The target is a DUF3297 domain-containing protein from an unclassified betaproteobacterium, and the sequence used here may represent a single domain of it. Its binding site combines hydrophobic side chains from strands, loops and a helix, among them Leu12, Ile14, Phe26, Ile30, Ile32, Val42 and Tyr45, with polar neighbours such as Asp29, Ser40 and Asp41.

Target sequence: MTTERPPLPDRLSIDPKSPHYIEAIFEHDIGIHFNGKVRSDVSEYCVSEAWVMVPAGRALDRRGNPLLIKLKGKVEAFYIDR

The binder is a nanobody of 117 residues, numbered sequentially along the chain rather than by an antibody scheme.

Starting nanobody sequence: EVQLVESGGGLVQTGGSLRLSCTASGSMSLLNTMGWYRQVPGTQYELVAGITGARRTKYEDSVKGRFTISRDNAKNTLYLQMNSLKPEDTGMYYCAGKYSFSGSISWGQGTQVTVSS

Backbone model:
């Protein structure tokens, strides 16, 4: 059965507690280019505001969540066909 | 790349319990779907239990009620609590996780579980 894929949102997070988390989208494979390079370590992106959030290794914030670093740059999000 | 390492396997008698651990080298939060797979010699790999980032769980029918999968992203560890073990649970158990934003799958090296009668 052919699966229709929803349009990728301007902003998307992998954190289920985030208001920008959309579980249905993660049923598909999604790629990120940041400044023209592939990145797999993205926790959240925003195309219009031109940033990604990436974890700082295994570091945690004061609440025990992954410590995230915002990187400003050109973001391209796309579905990967497999 | 996030690397996964299993531990906690061993030899146990029928009816016994084991807890498997899978520790990630980087942030496990980057892995949406994680799971435990097993292979008995001469068989295909089968999904034993899976868990998503939203902590939705799925279990193979033969382990329901006996096995519990959980994940602790703060400790970068995935667990499989195995209770009421049976000889048919014997096999090599592998931890695996799929990246949310690439779909790549990282696999561990496996840990042996042997259940004696």

All structures and binding effects described here are computed predictions, not laboratory measurements.

In the starting complex, CDR3 covers the hydrophobic patch. Its Phe101 meets all seven hydrophobic target residues named above, Ser100 lies against the target's Ile14 and Phe26, and Tyr99 rests on the target's Ser40. The same loop forms a salt bridge from Lys98 to the target's Asp29 and a main-chain hydrogen bond from Ser102 to the target's Ile30. In CDR1, Ser27 and Leu30 contact the target's Pro55, with Leu30 also reaching Asp41. CDR2 places Ala54 on the target's Pro16 and pairs Arg56 with the target's Glu23. Each step alters the template, meaning the best design so far, and is judged against it.

The first step changes glycine 53 to serine in CDR2, and the variant ranks better. Glycine only grazes the target's Pro16, whereas serine settles against it. A small side chain probably fills spare room at the edge of the interface, and it may also make the loop less flexible. Ser53 enters the template.

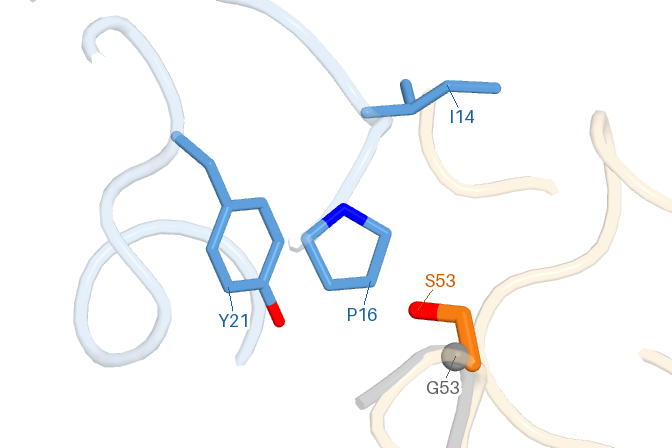
Glycine 53 to serine near the target's Ile14, Pro16 and Tyr21, with the old side chain in gray, the new one in orange and target residues in blue, as in all close-ups. Here and below, any dashes link polar atoms that lie close in one sampled model; the text follows the consensus of the predictions, so the two can differ.

Changing serine 100 to tryptophan, phenylalanine 101 to methionine and glycine 103 to asparagine together is predicted to be strongly deleterious. The nanobody no longer has a reliable placement on the target, so there are no new contacts to inspect. The changes affect both CDR3 residues on the hydrophobic patch and a glycine that brushes the target's Asp29, and their effects cannot be separated. The template is unchanged.

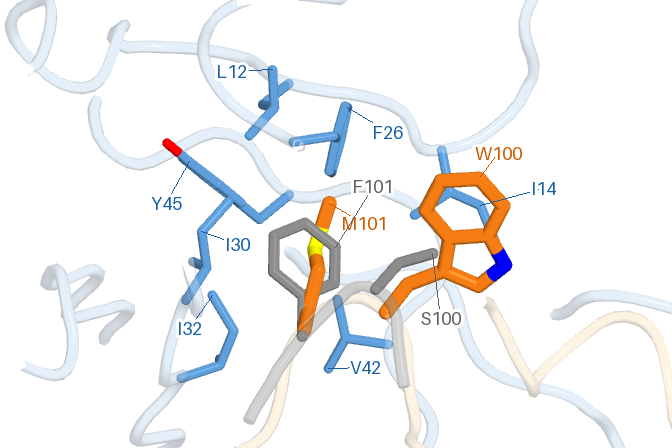
Phenylalanine 101 to methionine and serine 100 to tryptophan, with the target's Leu12, Ile14, Phe26, Ile30, Ile32, Val42 and Tyr45.

The next step takes arginine 56 to methionine, tyrosine 99 to isoleucine and serine 102 to glycine, and it ranks far worse. Again the binding orientation is uncertain. Methionine cannot keep the salt bridge to the target's Glu23, and both residues that lie on the target's Ser40 are replaced. Glycine could still form the main-chain bond to the target's Ile30, though its flexibility might loosen the loop. Any of these could contribute, and none of the changes is kept.

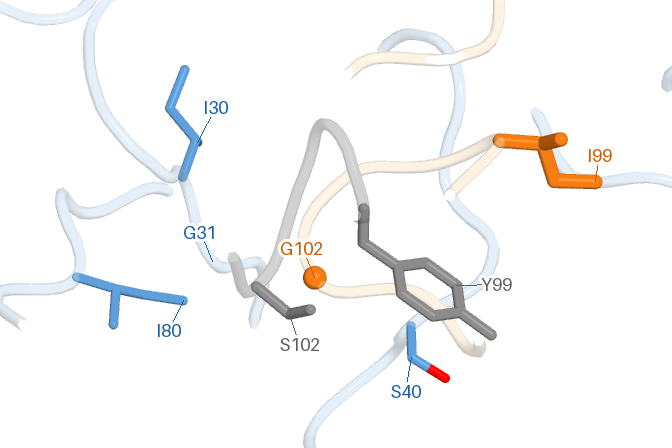
Serine 102 to glycine and tyrosine 99 to isoleucine beside the target's Ile30, Gly31, Ser40 and Ile80.

With leucine 30 to isoleucine, serine 100 to tryptophan and phenylalanine 101 to methionine, the nanobody is predicted to bind more tightly. Its Ile30 keeps the leucine's contacts with the target's Asp41 and Pro55. Trp100 retains the target's Ile14 and Phe26 and extends to Tyr21, a neighbourhood well suited to a broad aromatic ring. Met101 occupies nearly the same pocket as phenylalanine, missing only the target's Ile30. The gain comes despite the loss of the Ala54 contact and the Arg56 salt bridge in CDR2.

The same Trp100 and Met101 fared badly in the second step, where they accompanied Leu30 and Asn103, so their effect evidently depends on the rest of the binder. All three changes pass into the template as a group.

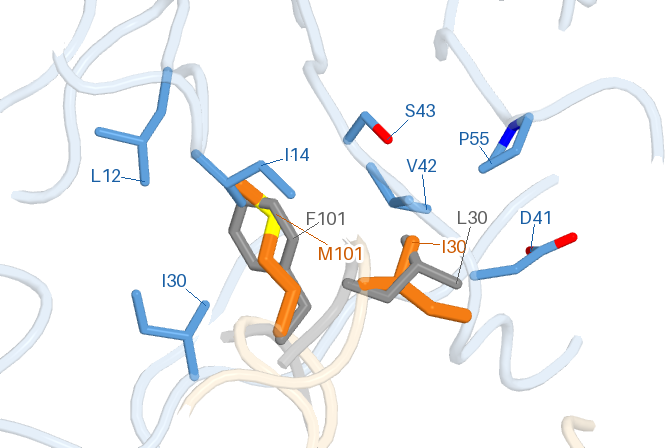
Phenylalanine 101 to methionine and leucine 30 to isoleucine among the target's Leu12, Ile14, Ile30, Asp41, Val42, Ser43 and Pro55.

Tyrosine 99 to phenylalanine is predicted to destabilize the complex greatly. Tyrosine lies on the target's Ser40, while phenylalanine makes no persistent contact with the target. Only a hydroxyl group distinguishes them, which suggests that it helps seat the ring against this polar surface, although the one lost contact hardly explains so large a penalty. Tyr99 stays.

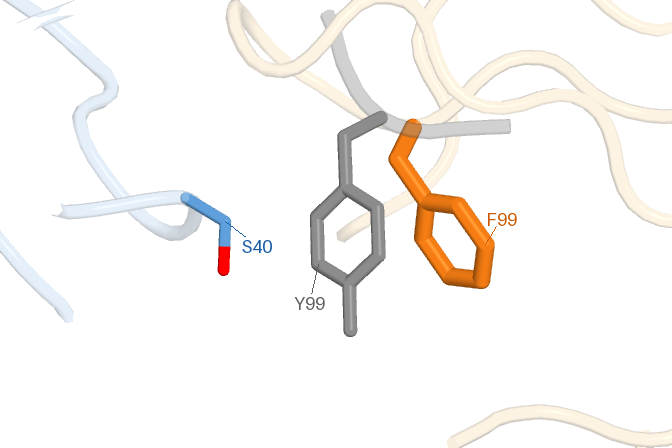
Tyrosine 99 to phenylalanine next to the target's Ser40.

A variant combining serine 27 to proline, isoleucine 30 to phenylalanine and serine 102 to aspartate ranks far below the template. No dependable binding geometry emerges. In the template, Ser27 touches the target's Pro55 and shares a main-chain hydrogen bond with Gly57, an arrangement that proline's rigid backbone might disturb. Phenylalanine adds bulk beside the target's Asp41 and Pro55, and aspartate brings a charge to a closely apposed stretch of backbone. These explanations remain unresolved, and the template stands.

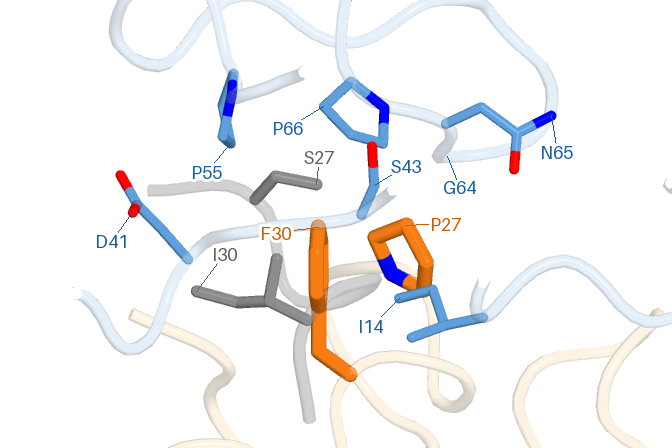
Isoleucine 30 to phenylalanine and serine 27 to proline, with target residues including Ile14, Asp41, Ser43, Pro55 and Pro66.

Serine 29 to tyrosine, made together with glycine 103 to asparagine, is predicted to stabilize the complex. Both original residues only skim the target. Tyr29 now lies against the target's Ile14, Ser43, Pro66 and Leu68, a largely nonpolar surface with one hydroxyl that plausibly suits a phenol ring. Asn103 contacts the target's Asp29 and Ile80, and the binder's Ile30 gains a contact with the target's Ser43. Filling underused space is the likely benefit, though the share of each change is unknown. Both are carried forward, so the three changes of the second step now coexist in a template that also has Ile30 and Tyr29.

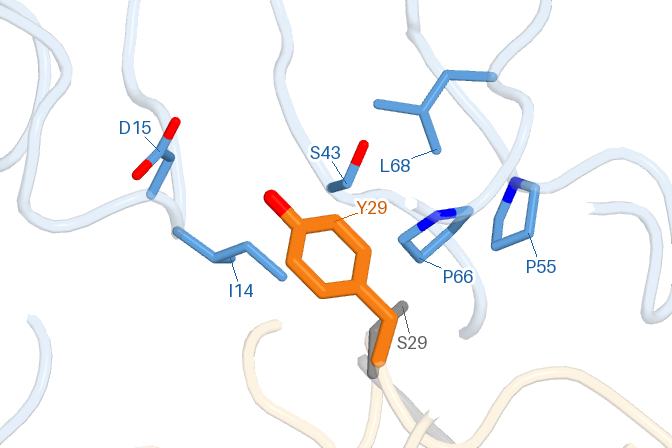
Serine 29 to tyrosine among the target's Ile14, Asp15, Ser43, Pro55, Pro66 and Leu68.

When tryptophan 100 is changed to methionine, the nanobody is predicted to bind much more weakly. Methionine still touches the target's Ile14 and Phe26 but not Tyr21, and the binder's Ile30 loses the target's Ser43. Hydrophobic character alone appears insufficient here, with the breadth of the indole ring probably needed to span all three residues. Trp100 is retained.

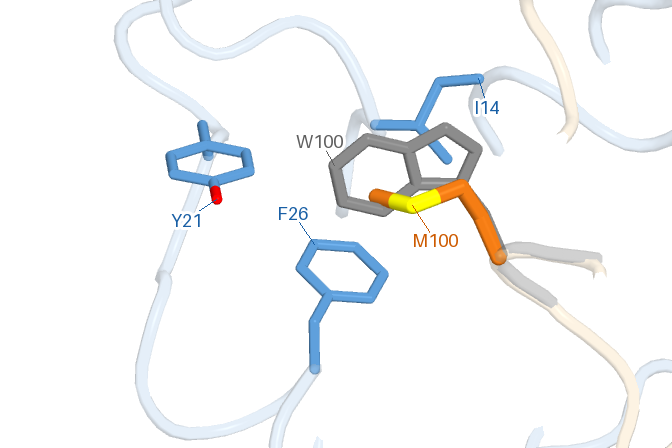
Tryptophan 100 to methionine against the target's Ile14, Tyr21 and Phe26.

Three conservative changes, tyrosine 29 to phenylalanine, isoleucine 30 to leucine and methionine 101 to phenylalanine, are together predicted to be highly deleterious. Phe29 no longer reaches the target's Leu68, and Leu30 holds only Asp41, losing Ser43 and Pro55. Phe101 keeps all of methionine's partners, which in this template include the target's Ile30, and adds Ser43. Elsewhere, a hydrogen bond from the backbone of framework residue Ala24 to the target's Arg58 disappears, as do the contacts of Ser27 with the target's Pro55 and of Ser102 with its Ser40. The pattern suggests that CDR1 is less well seated, but no single change can be blamed, and the template keeps its residues.

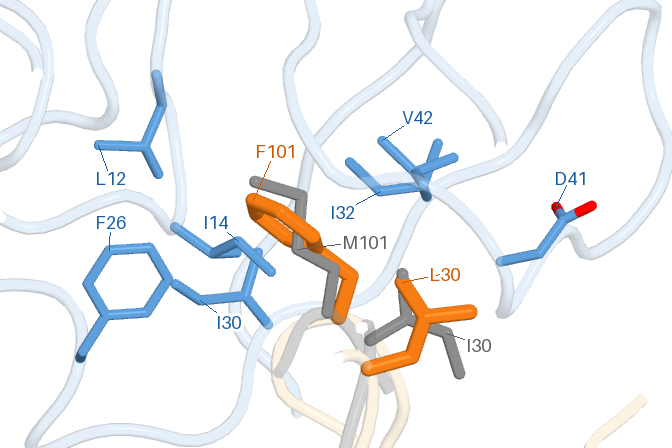
Methionine 101 to phenylalanine and isoleucine 30 to leucine, with the target's Leu12, Ile14, Phe26, Ile30, Ile32, Asp41 and Val42.

Methionine 101 to proline ranks far worse. The nanobody cannot be placed on the target with confidence. Proline is probably too short to fill the pocket that methionine or phenylalanine occupies, and it constrains the backbone immediately before the hydrogen bond made by Ser102. Met101 remains.

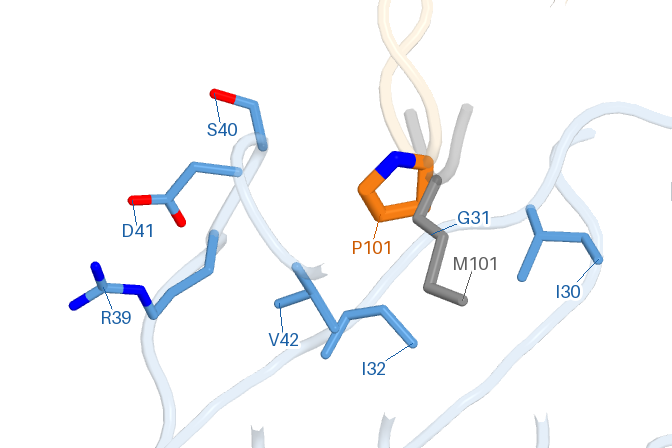
Methionine 101 to proline near the target's Ile30, Gly31, Ile32, Arg39, Ser40, Asp41 and Val42.

The change of serine 102 to arginine is predicted to destabilize the complex severely. It too leaves the binding orientation undefined. Serine bonds to the main chain of the target's Ile30 while lying against Ser40, and such a close approach may leave no room for a long, charged side chain. The glycine and aspartate variants also ranked far worse, although both carried other changes. The template keeps Ser102.

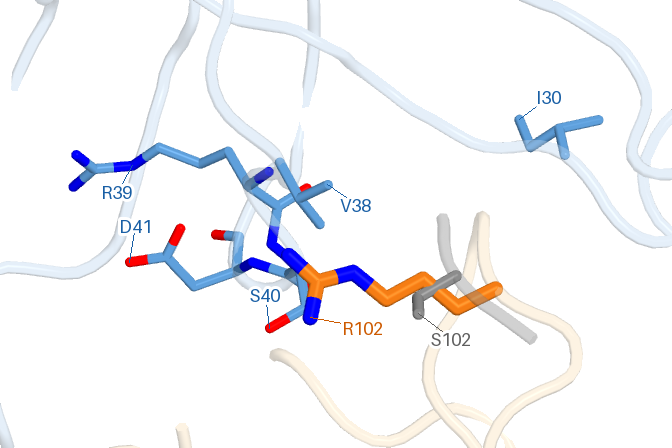
Serine 102 to arginine, with the variant laid onto the template's pose, beside the target's Ile30, Val38, Arg39, Ser40 and Asp41.

With asparagine 103 changed to tryptophan, predicted binding is much weaker. Tryptophan keeps the contact with the target's Ile80 and loses the one with Asp29. That loss may matter, or the large ring may fit poorly at this edge of the site. The change is discarded.

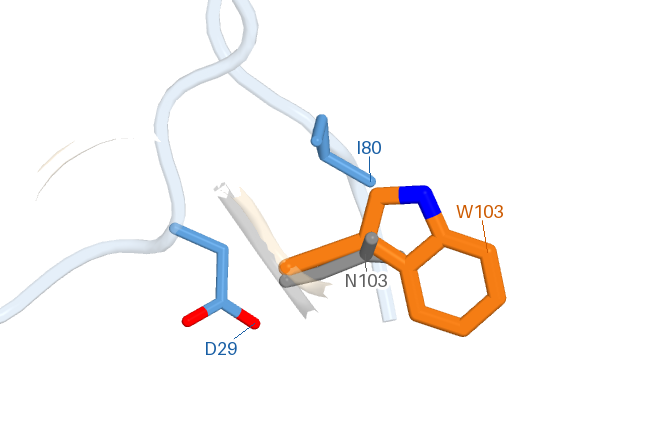
Asparagine 103 to tryptophan near the target's Asp29 and Ile80.

Serine 27 to arginine combined with tryptophan 100 to phenylalanine ranks far worse than the template. Arg27 still touches the target's Pro55, and Phe100 covers Ile14 and Phe26 but, like methionine, misses Tyr21. The nanobody shifts on the target, the bond from Ala24 to the target's Arg58 is lost, and Tyr29 leaves the target's Ser43 and Leu68. Either the smaller ring or the bulky new charge could drive this movement. Neither is adopted.

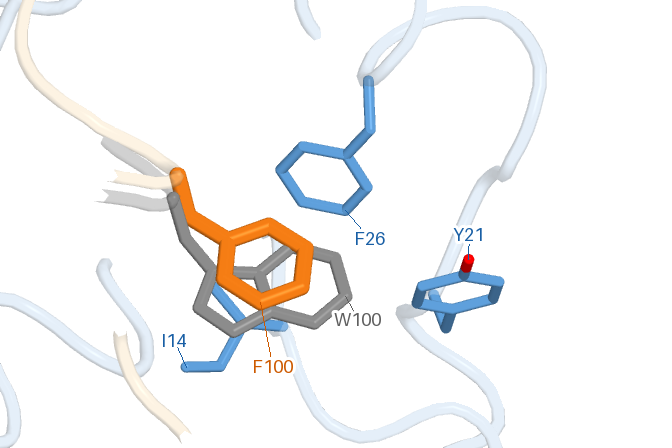
Tryptophan 100 to phenylalanine with the target's Ile14, Tyr21 and Phe26.

Asparagine 103 to isoleucine is predicted to be about neutral. Like tryptophan, isoleucine contacts the target's Ile80 and not Asp29. The Asp29 contact therefore seems dispensable, and size becomes the likelier explanation for the tryptophan result. With no clear gain, Asn103 stays in the template.

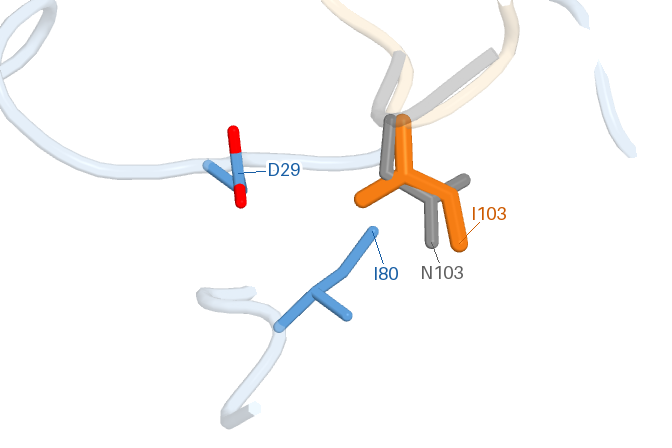
Asparagine 103 to isoleucine beside the target's Asp29 and Ile80.

Changing tyrosine 29 to tryptophan gives a design that ranks worse. The new ring meets the same target residues, Ile14, Ser43, Pro66 and Leu68, but Trp100 loses its contact with the target's Tyr21. Because the binder's residues 29 and 100 both lean on the target's Ile14, extra bulk at one may disturb the other. Tyr29 is kept.

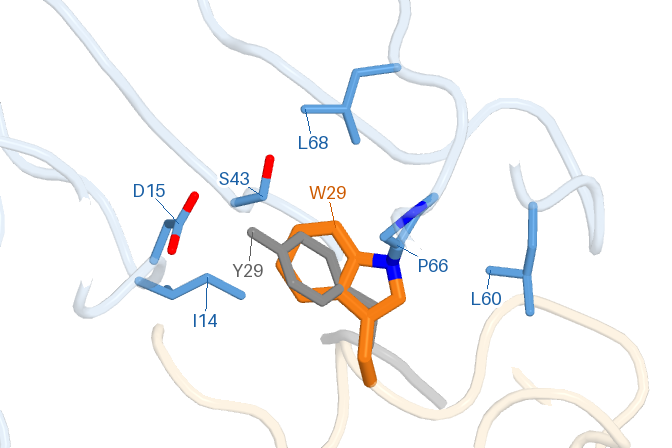
Tyrosine 29 to tryptophan among the target's Ile14, Asp15, Ser43, Leu60, Pro66 and Leu68.

Isoleucine 30 to serine is predicted to be strongly deleterious. The complex no longer has a well-defined arrangement. Isoleucine spans the target's Asp41, Ser43 and Pro55, and a small polar side chain probably leaves that space unfilled and CDR1 poorly supported. The template is left as it is.

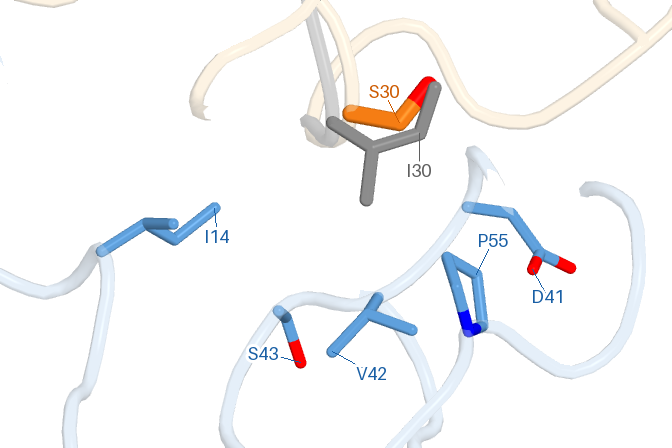
Isoleucine 30 to serine, with the variant laid onto the template's pose, near the target's Ile14, Asp41, Val42, Ser43 and Pro55.

The best design overall is the template formed in the seventh step, which differs from the start by Tyr29, Ile30, Ser53, Trp100, Met101 and Asn103. It ranks far better than the starting nanobody, and its interface is predicted with confidence.

Final nanobody sequence: EVQLVESGGGLVQTGGSLRLSCTASGSMYILNTMGWYRQVPGTQYELVAGITSARRTKYEDSVKGRFTISRDNAKNTLYLQMNSLKPEDTGMYYCAGKYWMSNSISWGQGTQVTVSS

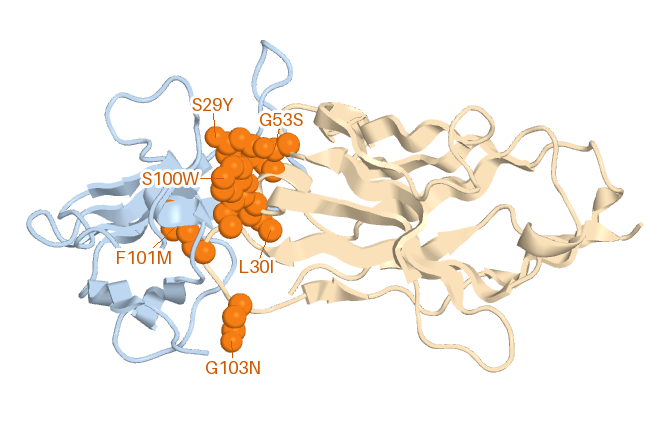
The whole final complex, with the target in pale blue, the nanobody in pale orange and the side chains that differ from the start as orange spheres.

For this target, the predictions favor an interface carried by CDR3 and CDR1. In CDR3, they favor tryptophan at position 100 to span the target's Ile14, Tyr21 and Phe26, and a sizeable hydrophobic residue at 101 to fill the main pocket, with methionine serving in the best design. On either side, they favor tyrosine with its hydroxyl at 99 and serine at 102, where the backbone pairs with the target's. Lys98 keeps its salt bridge to the target's Asp29 but is never varied, and position 103 accepts a medium-sized side chain, polar or not.

In CDR1, the favored residues are tyrosine at 29, reaching the target's Pro66 and Leu68, and isoleucine at 30, against its Asp41, Ser43 and Pro55. Serine at 53 in CDR2 helps early on, although that loop makes no steady contact in the final complex. The predictions argue against tryptophan at 29 or 103, serine at 30, phenylalanine at 99, methionine in place of the indole at 100, proline at 101 and arginine at 102. They also favor judging changes in combination, since the same CDR3 residues rank very differently with different partners in CDR1.